The target was the transcription and mRNA export factor SUS1.

Target sequence: MSQQANTFKSIVDQKLIKSGEKDKLKELLRTRLVESGWRDDLKALCKEVIQAKGIETLTVEELVQEITPKGRAMVPDTVRAEVLQRIRRALVDQND

Starting binder: MSEEEEEEVERIFWELWLEIFGEILVAALESMLEELMKRREKKGKGEEEEEEEEEVISFLRAAIRNAKEGSFIELLIVVFLALKLYKKLKKK

The predicted pose of the binder on its target:
């Protein structure tokens, strides 16, 4: 990745934090995930993984590696699309 | 938006998601602590059982505090250990 791309990431992050938009975006995502049932589905996934591998033999690293990609995949497309659009709007407004 | 800016939007989304994932795990630990405290209120008291429950309650409080300050990996370590301890107590 180029030097300019890394600089762009740092600037965007700082602008979102300073404007308070990061907190607003996070709260929107949290609300939509809870309303969709994603939180309950994640808990069920955790239980399945622990039961399948056995709590006595399962390491934390194995649990993280199993759950994280599956938890990402469980995010509803409608939630993802809505929040992505709000992030795009936030970035456009800050460039103005 | 450029293709690089769209990749950045995706990165921001998944970072927000990761933070929320950690917060949900902390809330699960708080729920376990609340359940243990309710059990203590309904149970009569024995010194041996009360001491064990107090040790678990104290561990969960410390785990919750550390999880709020720690990295995502550290949070999952704390949640896993708390679940093992909680399951051990429920067995009794």
């Amino acid at each position: 990745m180029s030097q300019q791309a890394n600089t762009f990431k740092s600037i965007v992050d700082q602008k979102l934090i300073k404007s308070g938009e990061k907190d607003k975006l996070k709260e929107l995502l949290r609300t939509r995930l809870v309303e969709s049932g994603w939180r309950d589905d994640l808990k069920a996934l955790c239980k399945e993984v622990i039961q399948a591998k056995g709590i006595e033999t399962l390491t934390v690293e194995e649990l993280v590696q199993e759950i994280t990609p599956k938890g990402r995949a469980m995010v509803p497309d409608t939630v993802r699309a809505e929040v992505l659009q709000r992030i795009r709007r936030a970035l456009v407004d800050q460039n103005d | 938006m450029s293709e690089e800016e769209e990749e950045e939007v995706e990165r921001i989304f998944w970072e927000l998601w990761l933070e929320i994932f950690g917060e949900i795990l902390v809330a699960a630990l708080e729920s376990m602590l609340e359940e243990l405290m309710k059990r203590r209120e309904k149970k009569g008291k024995g010194e041996e059982e009360e001491e064990e429950e107090e040790e678990v309650i104290s561990f969960l409080r410390a785990a919750i505090r550390n999880a709020k300050e720690g990295s995502f990996i550290e949070l999952l370590i704390v949640v896993f250990l708390a679940l093992k301890l909680y399951k051990k107590l429920k067995k009794k």

All structures and effects on binding described here were computed predictions, and none was measured.

## Variant 1: Glu8Tyr, Ile77Leu

Binder Glu8 lay against target Phe8 and Lys9, near the like-charged Asp13, while binder Ile77 had no consistent contact. The variant ranked about level with the starting design, which remained the reference. Tyr8 hydrogen-bonded to target Asp13 and the Lys9 backbone, and Leu77 reached target Val60. Losses nearby, including binder Arg11's salt bridge to target Asp13, may have offset these gains.

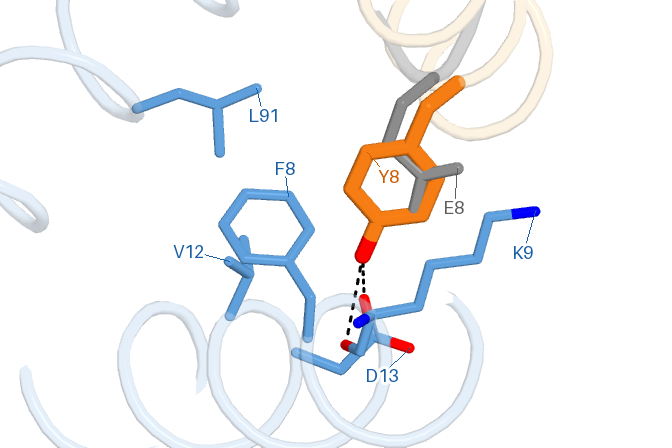
Glu8Tyr near target Phe8, Lys9, Val12 and Asp13, with the old side chain gray, the new one orange and target residues blue. Here and below, any dashes link polar atoms that lie close in one sampled model; the text follows the consensus of the predictions, so the two can differ.

## Variant 2: Glu19Asp, Leu83Val

Binder Glu19 formed salt bridges with target Lys22 and Lys26, and binder Leu83 grazed target Ile55. The prediction hardly moved, and the reference stood. The shorter Asp19 touched Lys26 but lost both bridges, while Val83 met target Ile50. Either those bridges contributed little or the new hydrophobic contact compensated.

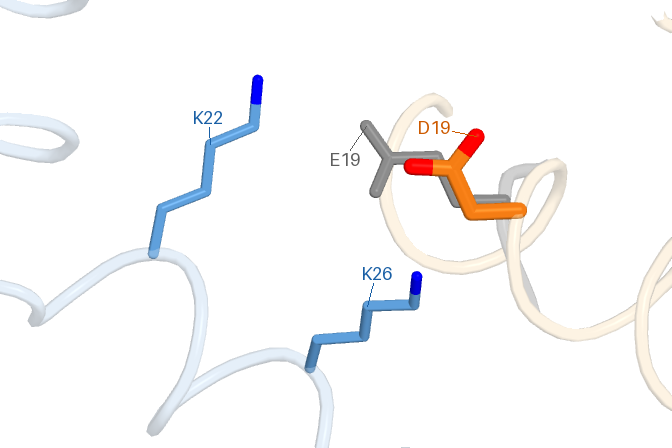
Glu19Asp beside target Lys22 and Lys26.

## Variant 3: Phe21Met, Leu76Tyr, Ile77Val

Binder Phe21 rested on target Trp38, Leu42 and Ile67. Binder Leu76 brushed target Val60 and Val64, and binder Ile77 made no lasting contact. This variant also tied with the reference and was dropped. Met21 kept the same partners, suggesting that a flexible hydrophobic chain could stand in for the ring. Tyr76 sat more fully against both valines, and Val77 stayed clear of the target.

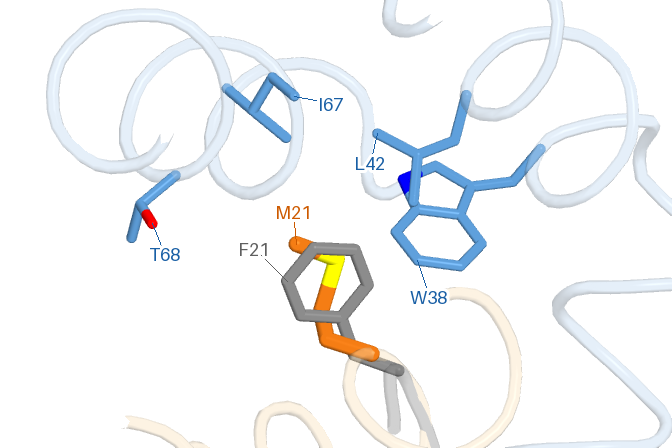
Phe21Met among target Trp38, Leu42, Ile67 and Thr68.

## Variant 4: Lys87Asn

Binder Lys87, on the third helix, had no regular partner on the target. The substitution came out ahead in the prediction, and this design became the reference. Asn87 only skimmed target Ile55, too light a contact to explain the gain.

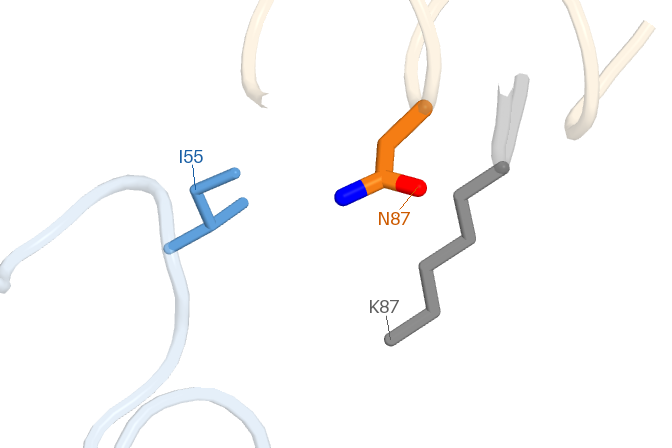
Lys87Asn near target Ile55.

## Variant 5: Trp17Phe, Phe80His

Binder Trp17 lay against target Trp38, Thr68, Gly71 and Arg72, and binder Phe80 against Ile55, Leu58, Thr59, Val60 and Leu63. The pair ranked lower and was discarded. Phe17 touched target Val75 but gave up Thr68 and Gly71. His80 hydrogen-bonded to the target's Leu58 backbone but lost Ile55 and Thr59. A smaller ring at one site and a more polar ring at the other could each have weakened the packing.

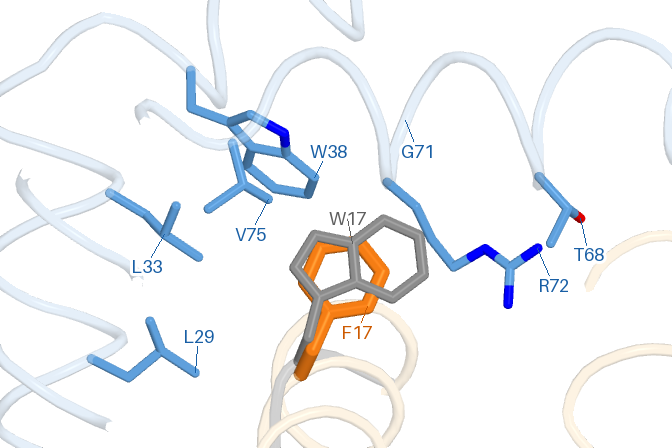
Trp17Phe near target Trp38, Thr68, Gly71, Arg72 and Val75.

## Variant 6: Phe13Thr, Leu16Met, Leu76Phe

Binder Phe13 sat among target Leu29, Arg80, Val83, Leu84 and Ile87. Binder Leu16 contacted target Lys22, Leu25 and Lys26, and binder Leu76 met target Val64. The variant fell far behind the reference in the prediction. The binder shifted, leaving Thr13 just brushing target Leu84, Met16 against Val83, and Phe76 only loosely on Val64. Threonine probably could not fill the hydrophobic space left by the ring, though the other substitutions may have contributed.

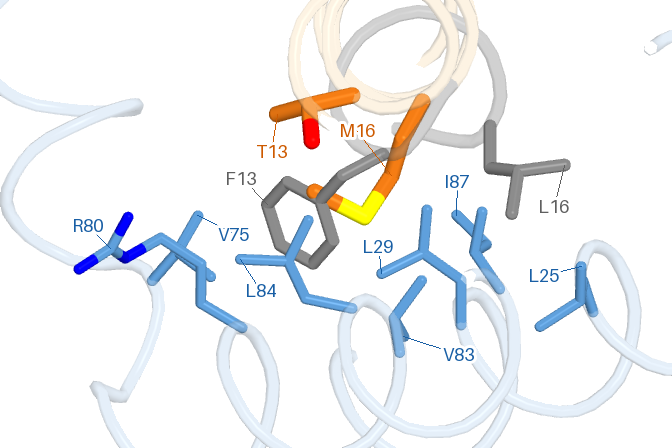
Leu16Met and Phe13Thr near target Leu25, Leu29, Val83, Leu84 and Ile87.

## Variant 7: Phe13Arg, Leu16Glu, Glu19Met, Ile77Ala

Binder Phe13 and Leu16 covered the patch around target Leu25, Leu29 and Val83. Binder Glu19 paired with target Lys22 and Lys26, and binder Ile77 now touched target Val60. The ranking was essentially unchanged, so the reference stayed.

The binder, however, adopted a different pose. Arg13 scarcely reached target Leu84, Glu16 formed a salt bridge with Arg80, Met19 settled on Leu25, Lys26 and Ile87, and Ala77 lost contact. Methionine may have taken over some of the hydrophobic packing, so the tie did not show that the original pose tolerated charges at positions 13 and 16.

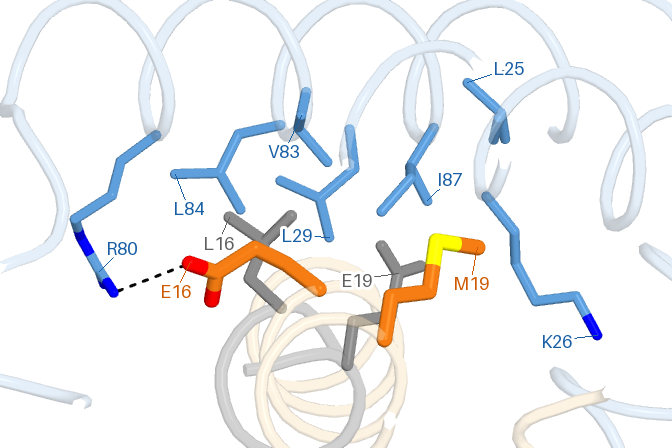
Leu16Glu and Glu19Met near target Leu25, Lys26, Arg80, Leu84 and Ile87, with the old binder laid onto the new pose.

## Variant 8: Glu4Gly, Ile20Val

Binder Glu4 did not engage the target, whereas binder Ile20 lay against target Lys26, Leu29, Arg30 and Leu33. The variant ranked below the reference and was set aside. Gly4 made no contact, and the shorter Val20 no longer reached Leu33, a plausible cost. Binder Val9 also lost target Leu84 and Arg88, while neighboring binder residues gained target Phe8 and Val12.

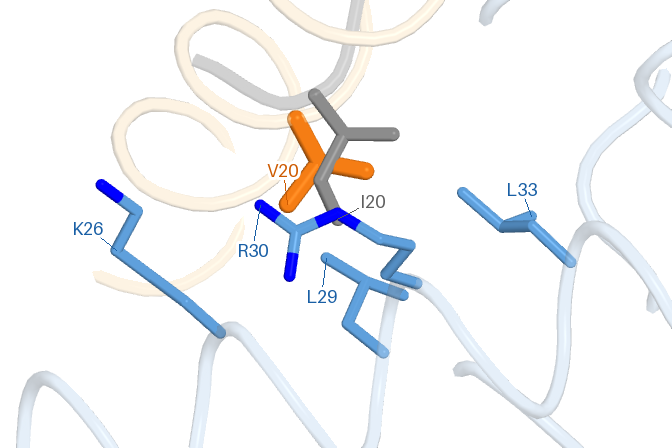
Ile20Val beside target Lys26, Leu29, Arg30 and Leu33.

## Variant 9: Ile20Val, Phe80Met

Binder Ile20 extended to target Leu33, and binder Phe80 covered target residues from Ile55 to Leu63. This combination came out behind in the prediction and was not kept. Val20 again missed Leu33, with the same rearrangement around binder Val9, and Met80 lost target Ile55 and Thr59. The repeated pattern pointed to Ile20Val as a liability, although it was never tested alone.

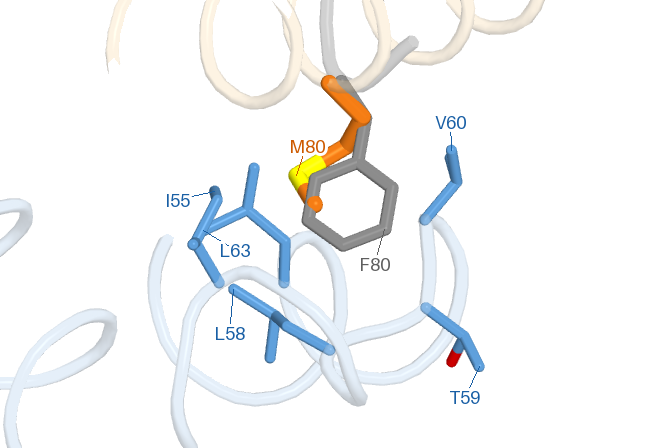
Phe80Met near target Ile55, Leu58, Thr59, Val60 and Leu63.

## Variant 10: Glu8Lys, Arg11Phe, Phe13Trp

Binder Glu8 touched target Val12, binder Arg11 contacted target Lys9 and paired with Asp13, and binder Phe13 occupied its hydrophobic site. The reference held, as the variant ranked lower. In a shifted pose, Lys8 reached target Leu91, Phe11 kept Lys9 without the salt bridge, and Trp13 retained only Arg80 and Leu84. Binder Trp17 also lost target Trp38. The larger ring may have fitted poorly, but its effect could not be separated from the changes in charge.

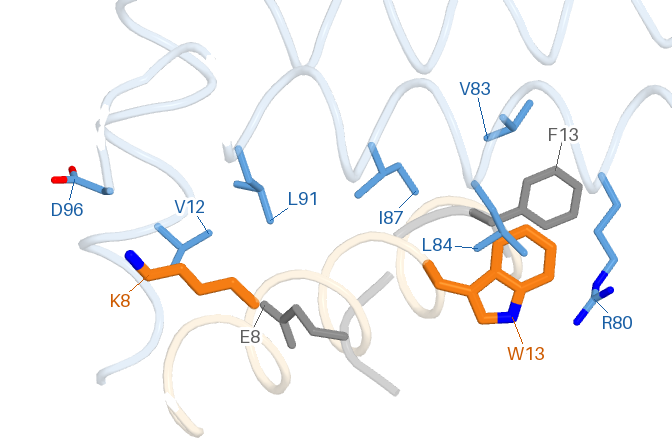
Phe13Trp and Glu8Lys near target Val12, Arg80, Leu84 and Leu91.

## Variant 11: Glu6Tyr, Phe13His, Leu16His

Binder Glu6 formed a salt bridge with target Arg88, while binder Phe13 and Leu16 lay on the patch including target Leu25, Leu29 and Val83. The variant ranked far lower and was rejected. The binder could not be placed reliably, so no new contacts could be read. Removing a charge pair while making the hydrophobic face more polar was a likely cause.

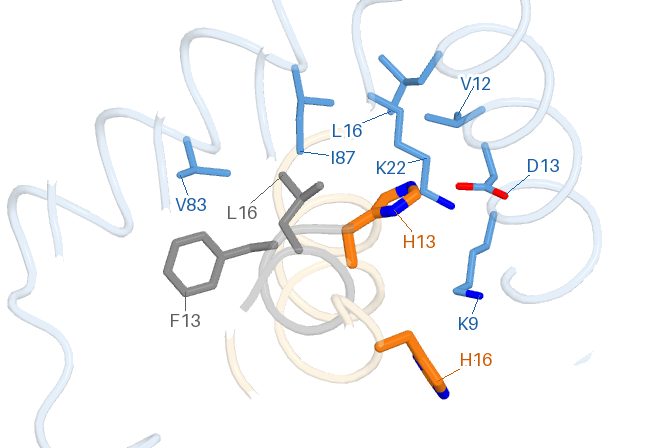
Phe13His and Leu16His, with target Lys22, Val83 and Ile87 among the residues drawn.

## Variant 12: Glu10Asn, Leu16Val, Glu23Asp, Leu83Tyr

Binder Glu10 paired with target Arg80, and binder Glu23 with target Lys26 and Arg30. Binder Leu16 contacted target Lys22, Leu25 and Lys26, and binder Leu83 lightly met target Ile50 and Ile55. The variant trailed in the prediction, leaving the reference in place. Asp23 kept its bridges and Tyr83 rested on Ile55, but Asn10 offered Arg80 only a hydrogen bond and Val16 retained only Lys26. The lost charge pair and reduced packing were both plausible costs.

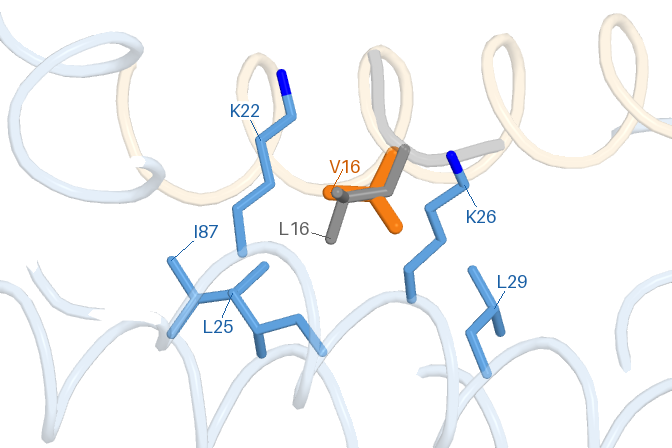
Leu16Val near target Lys22, Leu25 and Lys26.

## Variant 13: Ile12Leu, Ile77Ala

Binder Ile12 contacted target Leu16, Ile87 and Leu91, and binder Ile77 contacted target Val60. The variant ranked higher and became the reference. Leu12 kept only Ile87, and Ala77 still touched Val60. Elsewhere, binder Glu15 gained a salt bridge to target Lys22, and binder Glu8 and Phe80 reached target Phe8 and Ile50, respectively. The benefit may have come from this resettling, or from leucine and alanine favoring helices more than isoleucine does.

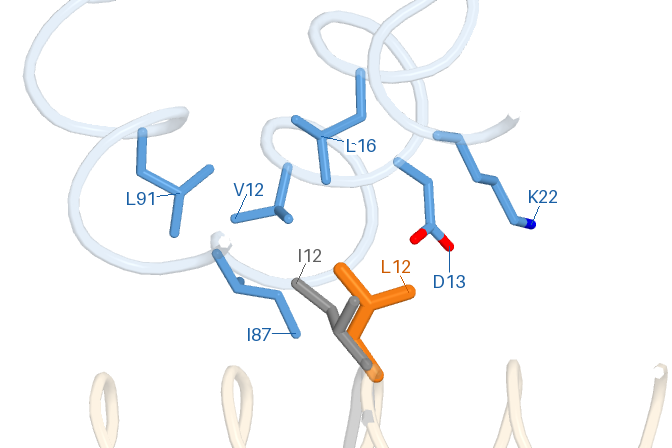
Ile12Leu near target Leu16, Ile87 and Leu91.

## Variant 14: Glu3Pro, Ile24Val, Ala28Met

Binder Ile24 lay against target Trp38 and Arg39, while binder Glu3 and Ala28 had no stable partners. These substitutions came out ahead in the prediction and were all carried forward. Val24 contacted target Arg39, Leu42 and Lys43, Met28 reached Lys43, Cys46 and Lys47, and Pro3 remained free. Extending the interface along this target helix probably helped, with methionine spanning a gap that alanine could not, though no substitution was isolated.

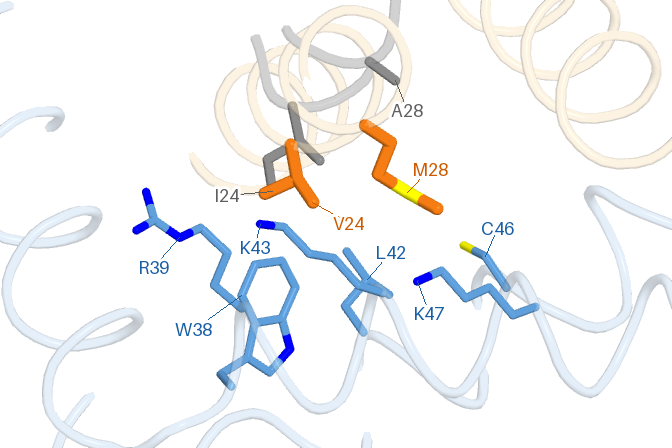
Ile24Val and Ala28Met along target Arg39, Leu42, Lys43, Cys46 and Lys47.

## Variant 15: Glu4Gly, Ala27Glu, Ala62Arg, Ile73Arg

Binder Ile73 touched target Val64, whereas binder Glu4, Ala27 and Ala62 made no persistent contacts. The variant ranked above the reference and replaced it. Glu27 formed a salt bridge with target Lys43. Arg73 paired with target Glu61 while lying against Val60 and Val64, as its long carbon chain allowed. Gly4 and Arg62 stayed off the target, making the new charge pairs the likeliest explanation. The result also suggested that Glu4Gly was not the main problem in variant 8.

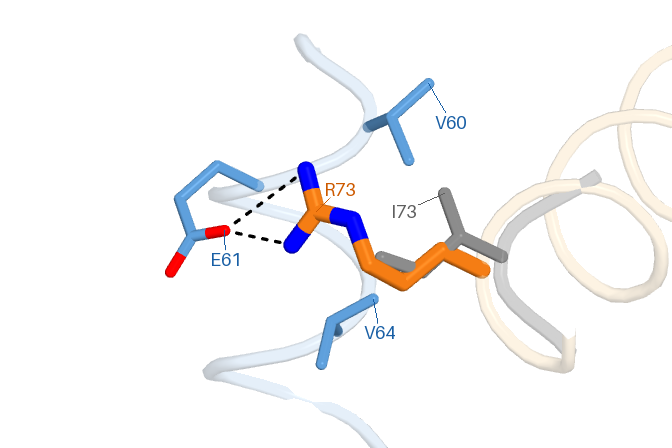
Ile73Arg beside target Val60, Glu61 and Val64.

## Variant 16: Val79Leu, Tyr86Ile

Neither binder Val79 nor Tyr86 made regular contact with the target. The variant came out behind in the prediction and was dropped. Ile86 remained unengaged, but Leu79 met target Cys46 and Ile50. Binder Phe80 lost target Cys46, Val49 and Ile67 and moved toward Ile55 and Leu58, so the leucine may have crowded it out of a better position.

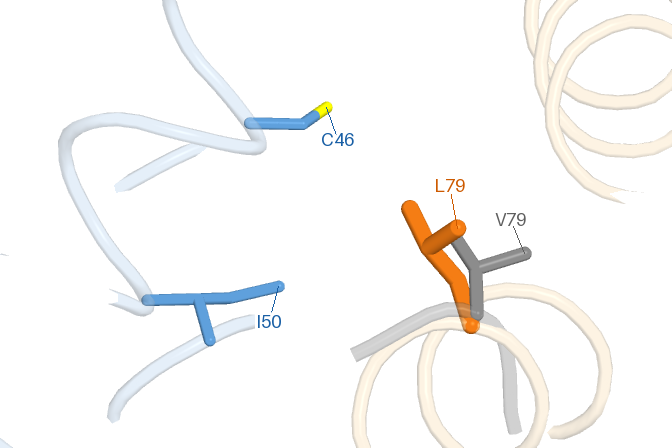
Val79Leu against target Cys46 and Ile50.

## The final design

Variant 15 was the best design, ranking far above the start with a confidently predicted interface. It carried Glu3Pro, Glu4Gly, Ile12Leu, Ile24Val, Ala27Glu, Ala28Met, Ala62Arg, Ile73Arg, Ile77Ala and Lys87Asn.

Final binder: MSPGEEEEVERLFWELWLEIFGEVLVEMLESMLEELMKRREKKGKGEEEEEEEEEVISFLRRAIRNAKEGSFRELLAVVFLALKLYNKLKKK

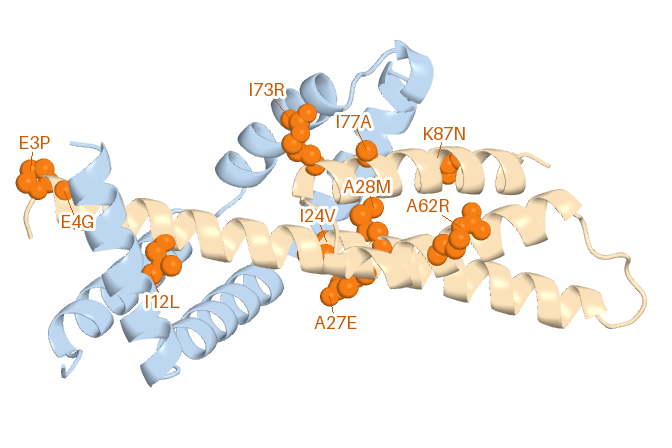
The final complex, with the target pale blue, the binder pale orange and side chains that differ from the start as orange spheres.

## What the target wanted

The predictions favored a hydrophobic face along the binder's first helix: Phe13 against target Leu29, Val83 and Leu84, Leu16 against Leu25, Trp17 between Trp38 and Arg72, and Ile20 reaching Leu33. Binder position 21 accepted phenylalanine or methionine, and Val24 with Met28 extended the face to target Cys46. On the third helix, the predictions favored Phe80 against target Cys46, Val49, Ile50, Leu63 and Ile67, with a small residue sufficient at binder position 77.

Around this core, the favored design matched charges. Binder Glu6, Glu10, Glu23 and Glu27 faced target Arg88, Arg80, Arg30 and Lys43, respectively, while binder Arg11 and Arg73 faced target Asp13 and Glu61.

The predictions argued against shrinking binder positions 16, 17 and 20, replacing the phenylalanines at 13 and 80, or adding bulk at 79. These cautions came from combined substitutions, and the only variant to replace Phe13 without ranking lower adopted a different pose.